Side-chain mutations in a minibinder against a Chloroflexota effector-associated domain-containing protein

The site on this target, an effector-associated domain-containing protein from Chloroflexota, asks a binder to cover two kinds of surface at once. Aromatic and aliphatic side chains, interspersed with glycines, form a largely nonpolar patch, while the adjoining loops present serine, asparagine, aspartate and backbone groups that need partners if they are buried. All structures and effects described here come from computational prediction, and none has been checked by experiment.

Target sequence: MPRERIDRLYFVTASENKFNDYQFLLGKFADLRWAKLNVEDPVTNDLSILIRRKVELVKPQLPYLPFLVEQTNLLIKAWSDLPGNVTSLFIEGVGVDGICKMLQTFDNKAARVITDMAYHSPEGQVMVFRGELTGVIAPEPRGNQIFGWDAIFIPDGHDRTFAQMTMEQRNSISTRKLAVAEFYTAVLQEERADTLLQNRIRLKELMVRYFNKEELEDLLFNLGIDKDELPNATKPELAKEIILYCERHDKLERLLEICREQRPHAEWPEEL

Starting binder, 69 residues: MKKYKKYAEAREISDETAEKIKKRFKLLAKYKNFALYKHEKTGDLVVLETGEKNILYSKVEDIEELLKE

Here is the predicted structure of the unmutated complex.
């Protein structure tokens, strides 16, 4: 059942491939829109504020809009975690083939990939979510390169680079999936719960408005609810108890369907 | 002596500084106009990109301190 409670959530990137991965990860939980903007990567300073500075660069172009920005960094242990926060600049210059060749003489191929993802709310609040994986750098680029580093990073527990995986395979384990999972728990799940509560309040109001008491009792019958379980209820009390009963017995979708059938011109909620 | 930065920087450096790094640091690897260098006394690693501009990729806070004889 699709949820659309973050309407028009903008994902800010110049990369179509990056947008496609986030669409795969978030598309069922948000109306994700591509904001194709070139945001110069912040260079230097404190990694803990790096992604927040990206938010500040985007805000003038998307004020009061919900948006996501992200940055993924490659850290090569033998090179004292270079390139780190300058990964994009480094890869644009030396290329992934160059990284593999320059690392060729080092025994230690250990690396980390870190994704920081920031959410900017319409109210201007910023939350940051992180995913990390350890792994090794491949001897040479392998697979269909999509992001650059994906062709040379082999995550721990696996025998292939991310670029050798399908979109489904890499997104089941990626640093982006890990960051999205934190975002979902903190933002989408909480906002969805508030929306569903508001929809149930609206449903009660519409049931009271459009049905008389006899019609609400007939609705109980159509749902298979014993009328004797709800004696002496007023219309608002009856509507409330019908909704609570349906919630407990997983009948909310059926309730909504019946309401739509009996009063097709009322503005019933789209979901409960 | 020196504190290591937690994060890397990409910084333009002068032709003079680039030549000092090439002469005084140990070359560990290169590819095209990119070279990985090590300061042997401290163990610091830097990557130098040469061209019309010289870009230093490093966690070193003060490269000039490492270039003192």

The binder's strands lie against a helical stretch of the target, from L89 to M102, and against flanking loops that include target D46, W79 and F106. Every mutation is in the binder. Each mutant is made from and compared with the reference, the best design so far, which is initially the starting sequence.

L36G removes a leucine in the binder's third strand that packs against target W79 and F106. The modelled interface deteriorates sharply, and no reliable pose is obtained. Glycine probably leaves a cavity beside these aromatic rings, and its flexibility may also weaken the strand.

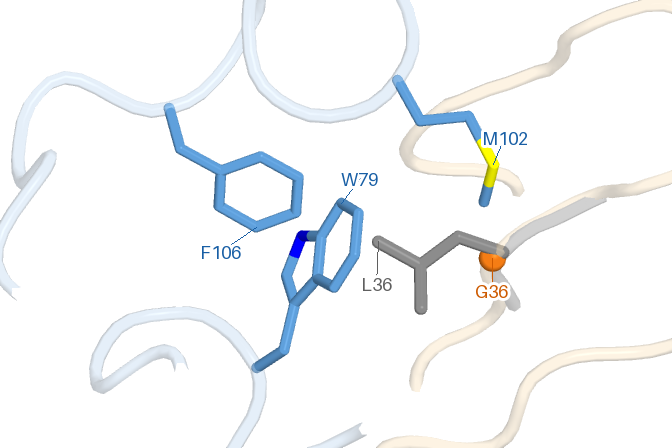
Close-up of L36G near target W79, M102 and F106, with the old side chain in gray, the new residue in orange and target residues in blue. The close-ups each come from a single predicted structure, whose polar contacts are dashed; the discussion ignores those that don't recur across predictions.

Y7I, Y31Q and F34Y are introduced together. Binder Y7 only grazes target N45, D46, S48 and N85, whereas Y31 rests on target G98, K101 and M102, and F34 on target G93 and V94. The result is a large deterioration of the modelled interface, with no convincing placement of the binder. Losing the ring at 31 or burying a hydroxyl at 34 could each be costly, but this mutant cannot separate the causes.

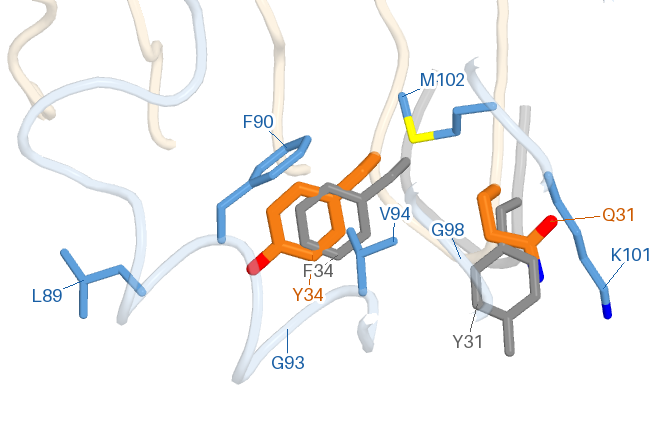
Y31Q and F34Y with target L89, F90, G93, V94, G98, K101 and M102.

L36F puts an aromatic ring in place of the leucine that touches target W79 and F106. The modelled interface deteriorates severely. The phenylalanine keeps target W79 but trades F106 for M102, and binder L28 gains a backbone hydrogen bond to target T105. Taken with the glycine mutant, this suggests that the position requires a particular shape as well as nonpolar character.

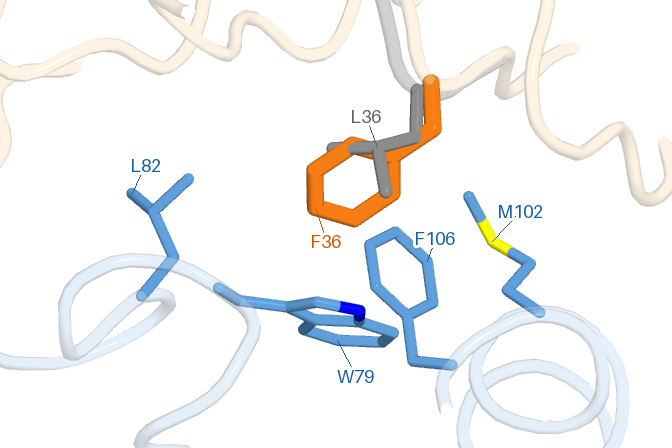
L36F beside target W79, L82, M102 and F106.

Another mutant combines L36W, V47W and K59N. Besides the leucine on target W79 and F106, it replaces a fourth-strand valine that packs on target F90 and a loop lysine that hydrogen-bonds to the backbone of target S80. Deterioration of the modelled interface is large, and the binder finds no dependable pose. Two tryptophans may crowd a closely fitted surface, although no single mutation can be held responsible.

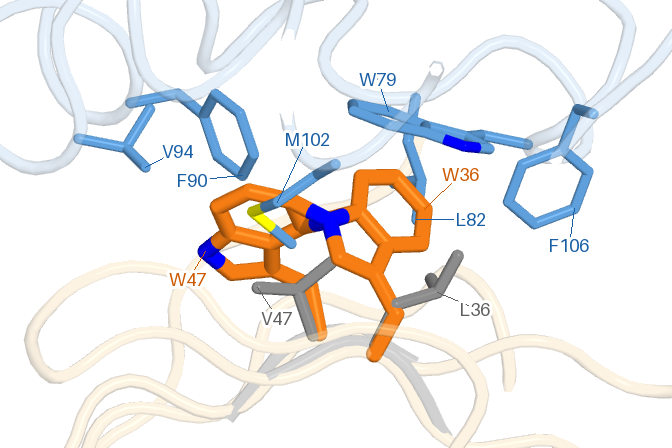
L36W and V47W laid onto the earlier design's pose, with target W79, L82, F90, V94, M102 and F106.

Y7I alone replaces the loop tyrosine that brushes target N45, D46, S48 and N85. The modelled interface is essentially unchanged, so the starting design remains the reference. Isoleucine packs against target N45, D46, L47 and N85, and binder Y57 reaches target L89, without net benefit. The earlier loss with Y7I, Y31Q and F34Y therefore more likely arises at position 31, position 34 or both.

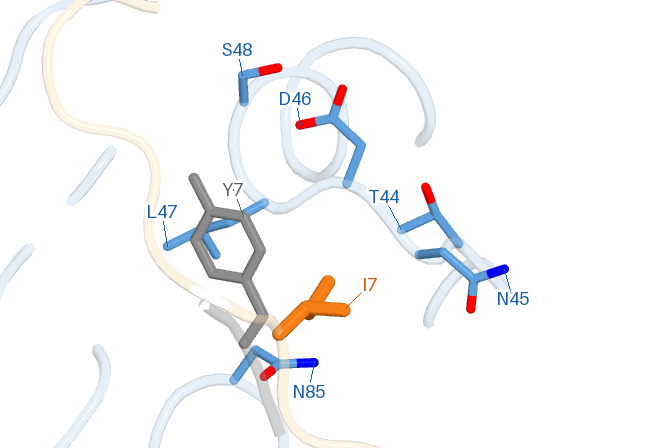
Y7I among target T44, N45, D46, L47, S48 and N85.

K30S shortens a second-strand lysine that makes only glancing contact with target M102. The modelled interface improves, and K30S is carried forward in the new reference. Serine is just as marginal against target M102. Binder Y57 gains contact with target L89, but it also does so in the neutral Y7I mutant, so the contacts do not explain the improvement.

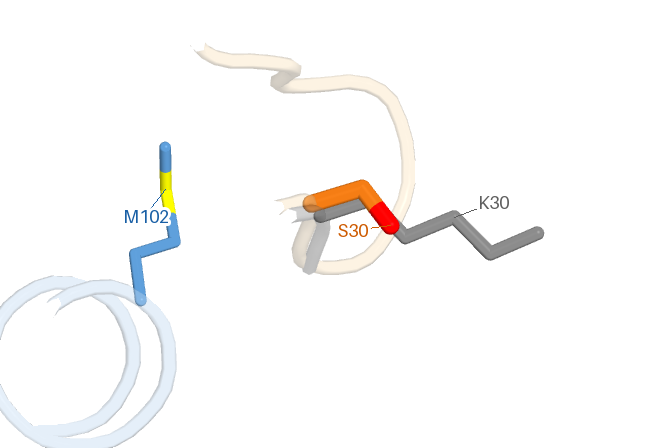
K30S next to target M102.

K32R exchanges one positive side chain for another at a loop position with no consistent target contact. No appreciable change in the modelled interface follows, and the lysine stays. Arginine likewise finds no lasting partner, as might be expected of a side chain left in solvent.

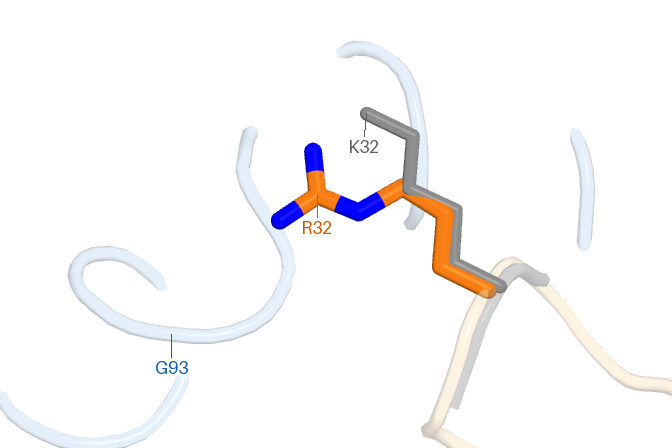
K32R in the vicinity of target G93.

E49Q, Y57V and K59Y are made as a group. Binder E49, in the fourth strand, has no stable target contact; Y57, in the fifth, lies on target L89 and F90; and K59 hydrogen-bonds to the backbone of target S80. With these mutations the modelled interface improves, and all three enter the reference. Q49 skims target L89, V57 packs on target V86, and Y59 lies against target D81 and L82 while hydrogen-bonding to the D81 backbone. Binder F34 also gains target L89 and F90. The smaller residue at 57 may let F34 settle against the helix while the new tyrosine covers the loop, but the credit belongs to the group.

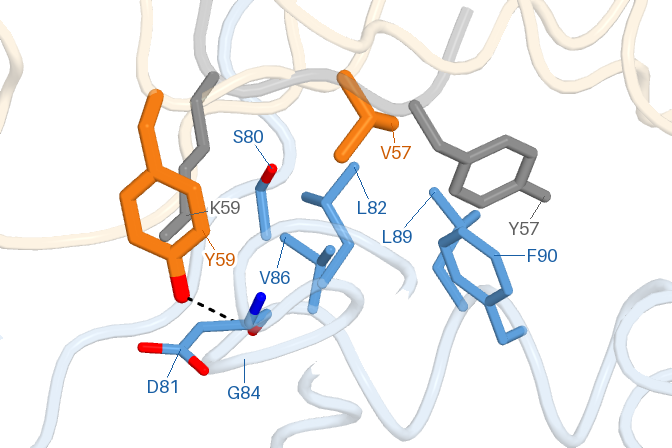
Y57V and K59Y with target S80, D81, L82, G84, V86, L89 and F90.

R11P places proline in the first strand, where the arginine has no persistent contact with the target. The modelled interface deteriorates greatly. Proline makes no steady contact either, yet the binder shifts position. Because proline lacks an amide hydrogen and restricts the backbone, it probably distorts the strand and displaces neighbours that do touch the target.

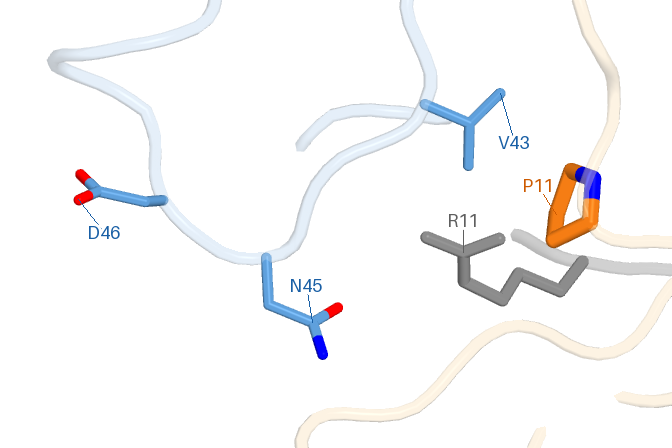
R11P near target V43, N45 and D46.

A10V enlarges the adjacent alanine, which in the current reference forms a backbone hydrogen bond to target S48. Here the modelled interface deteriorates. Valine packs on target V43 and binder Y7 gains target S48, but the hydrogen bond is gone. The branched side chain may hold the strand too far from the target loop for that bond to form.

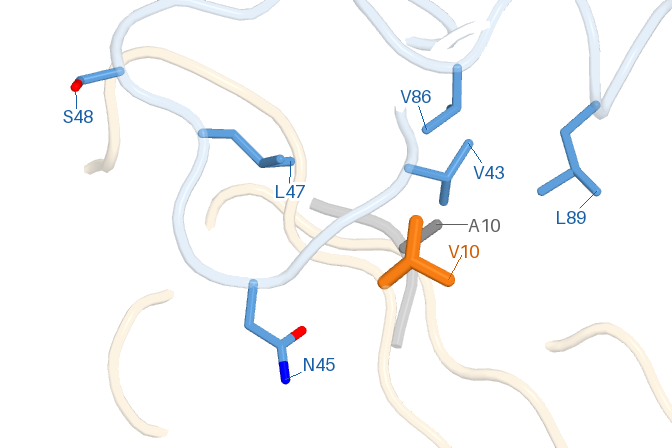
A10V with target V43, N45, L47, S48, V86 and L89.

K32R is tested again in the current reference, where the lysine now lightly touches target G93 and V94. The modelled interface stays about the same, and the mutation is not retained. Arginine hydrogen-bonds to the backbone of target G93 and packs on target V94, while binder F34 loses target M102. The gain and loss may cancel, or an exposed hydrogen bond may be worth little in competition with water.

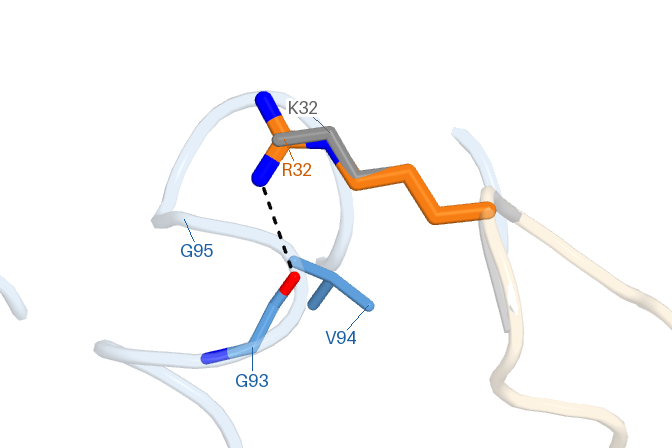
K32R beside target G93, V94 and G95.

Y7F removes the hydroxyl from a tyrosine that now packs against target L50 and N85. This mutant's modelled interface deteriorates. The ring keeps target N85 but touches N45 in place of L50, which suggests that the contact with L50 has become useful in this reference.

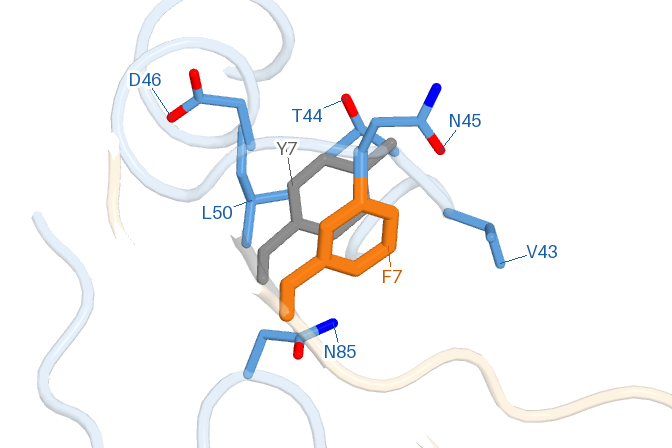
Y7F among target V43, T44, N45, D46, L50 and N85.

Y7T substitutes a short, branched alcohol for the same tyrosine on target L50 and N85. The modelled interface again deteriorates. Threonine contacts target D46, L47 and N85 and, like phenylalanine, misses L50. That shared loss is a plausible cause, and it fits the earlier tolerance of isoleucine, which was tested when the tyrosine had no such contact to lose.

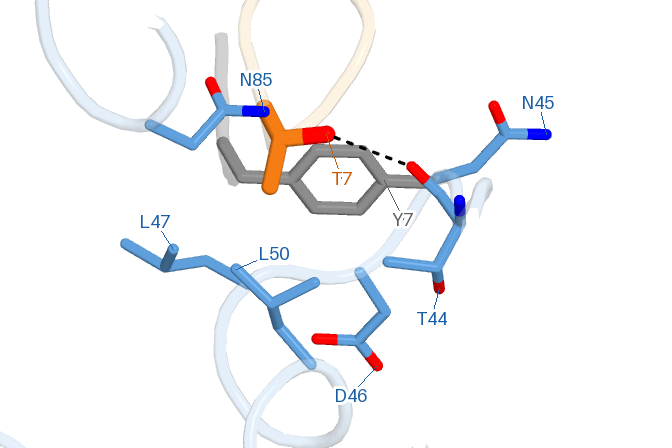
Y7T among target T44, N45, D46, L47, L50 and N85.

F34L replaces a third-strand ring that by now spans target L89, F90, G93, V94 and M102. A steep deterioration of the modelled interface results. Leucine retains these partners except G93, and binder K32 gains target V94. A glycine leaves a flat, open spot on a helix, which a phenyl ring can probably cover more closely than a branched side chain.

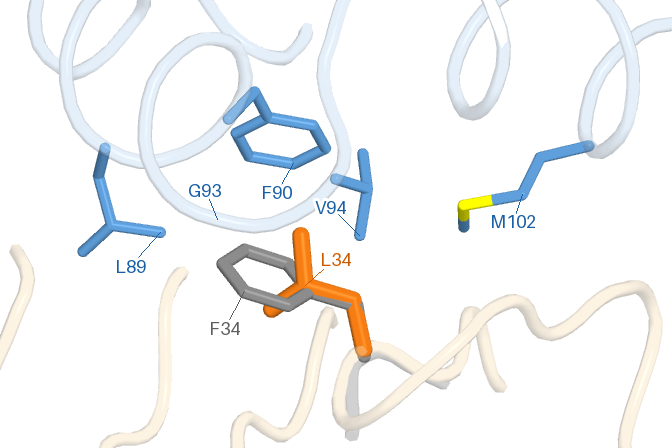
F34L against target L89, F90, G93, V94 and M102.

Y7H, E9S and R11K alter the first strand and the loop before it. Binder Y7 packs on target L50 and N85, E9 grazes target S48, and R11 has no regular partner. Overall the modelled interface holds level, and the reference is kept. H7 preserves the contact with target L50, S9 brushes target D46, S48 and V86, and K11 packs on target D46. This agrees with a role for L50 and with proline's effect at 11 being a backbone one, although compensation among the mutations cannot be excluded.

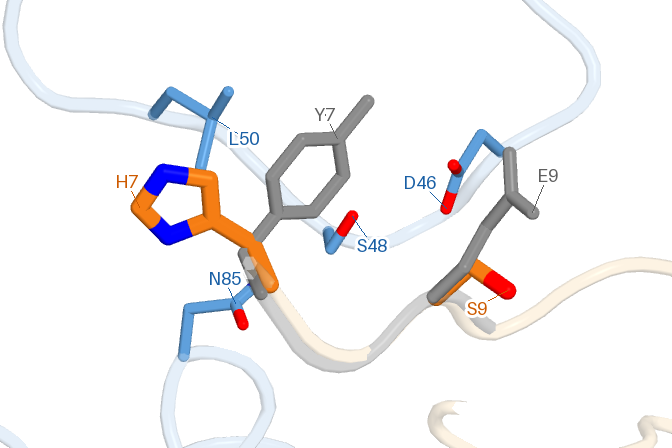
Y7H and E9S with target D46, S48, L50 and N85.

R11Q, F34T and I55L are combined. Binder R11 lacks steady contacts, F34 covers target L89, F90, G93, V94 and M102, and I55, in the fifth strand, packs on target L47. The modelled interface deteriorates, though less than with F34L. Q11 remains unengaged, T34 loses target L89 and G93, and L55 leaves target L47 and only skims L89. Uncovering G93 is again a candidate cause, but its share is unknown, and the contacts do not explain why this loss is milder.

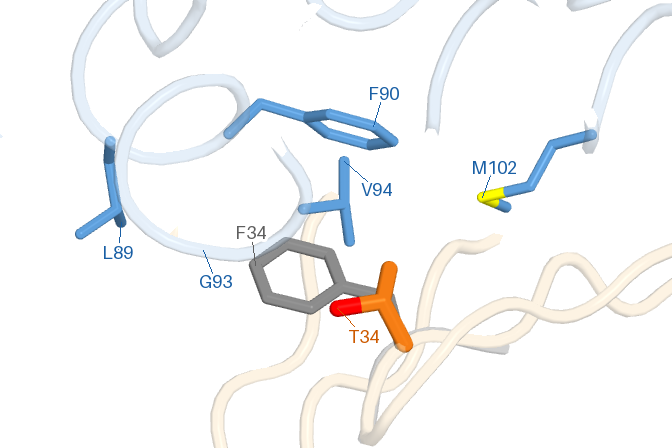
F34T against target L89, F90, G93, V94 and M102.

E52A, Y59K and E64K change two glutamates without stable target contacts, in a loop and the second helix, and the tyrosine that packs on target D81 and L82 and bonds to the D81 backbone. Together they cause the modelled interface to deteriorate. A52 and K64 stay clear of the target, while K59 recovers its hydrogen bond to the target S80 backbone and forms a salt bridge with target D81. An exposed ion pair may be a poor replacement for the ring's packing, although the other mutations could act through the binder's charge or fold.

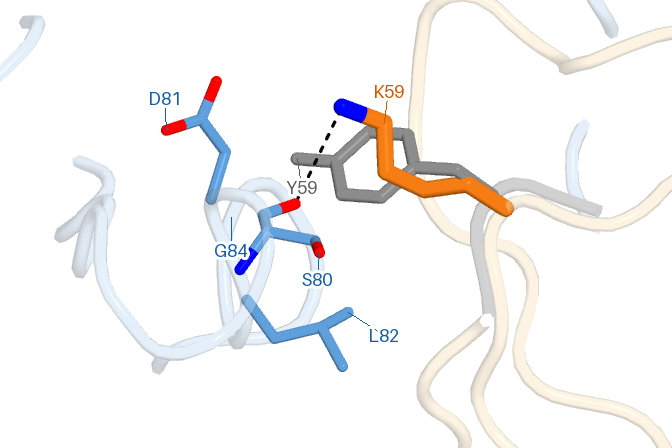
Y59K with target S80, D81, L82 and G84.

The best design overall carries K30S, E49Q, Y57V and K59Y. Its modelled interface improves on that of the starting design and is predicted with confidence.

Final binder: MKKYKKYAEAREISDETAEKIKKRFKLLASYKNFALYKHEKTGDLVVLQTGEKNILVSYVEDIEELLKE

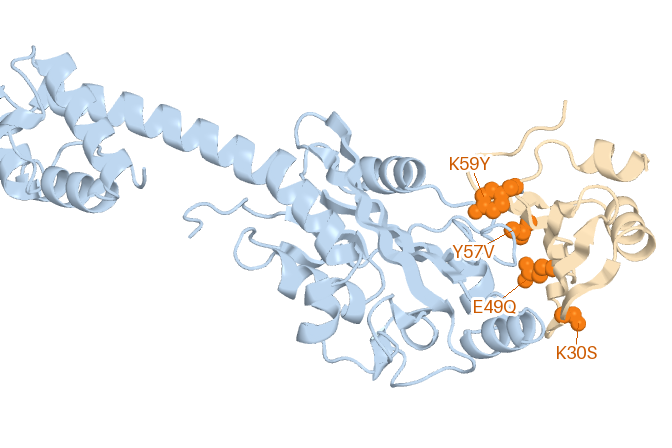
The whole final complex, with the target in pale blue, the binder in pale orange and side chains that differ from the start as orange spheres.

For this target, the predictions favor a closely fitted nonpolar core. Its best-supported positions are binder 36, a leucine against target W79 and F106, and binder 34, a phenylalanine over target G93 and its helical neighbours. Around them, binder Y31 covers target V94, G98, K101 and M102, while binder L28, A29, L45 and V47 meet target F106, M102, W79 and F90, respectively. None of these surrounding positions is tested alone.

At the edges, the predictions favor a side chain at binder 7 that reaches target L50, as tyrosine does, and a small residue at 10 that preserves the backbone bond to target S48, alongside the bond from binder A8 to target N85. Serine is preferred to lysine at 30. Valine at 57 on target V86 and tyrosine at 59 on target D81 and L82 are favored as a set with glutamine at 49, while lysine and arginine serve equally at 32. The modelled results argue against glycine or aromatic bulk at 36, loss of the ring at 34, proline at 11, and extra peripheral contacts that displace existing ones.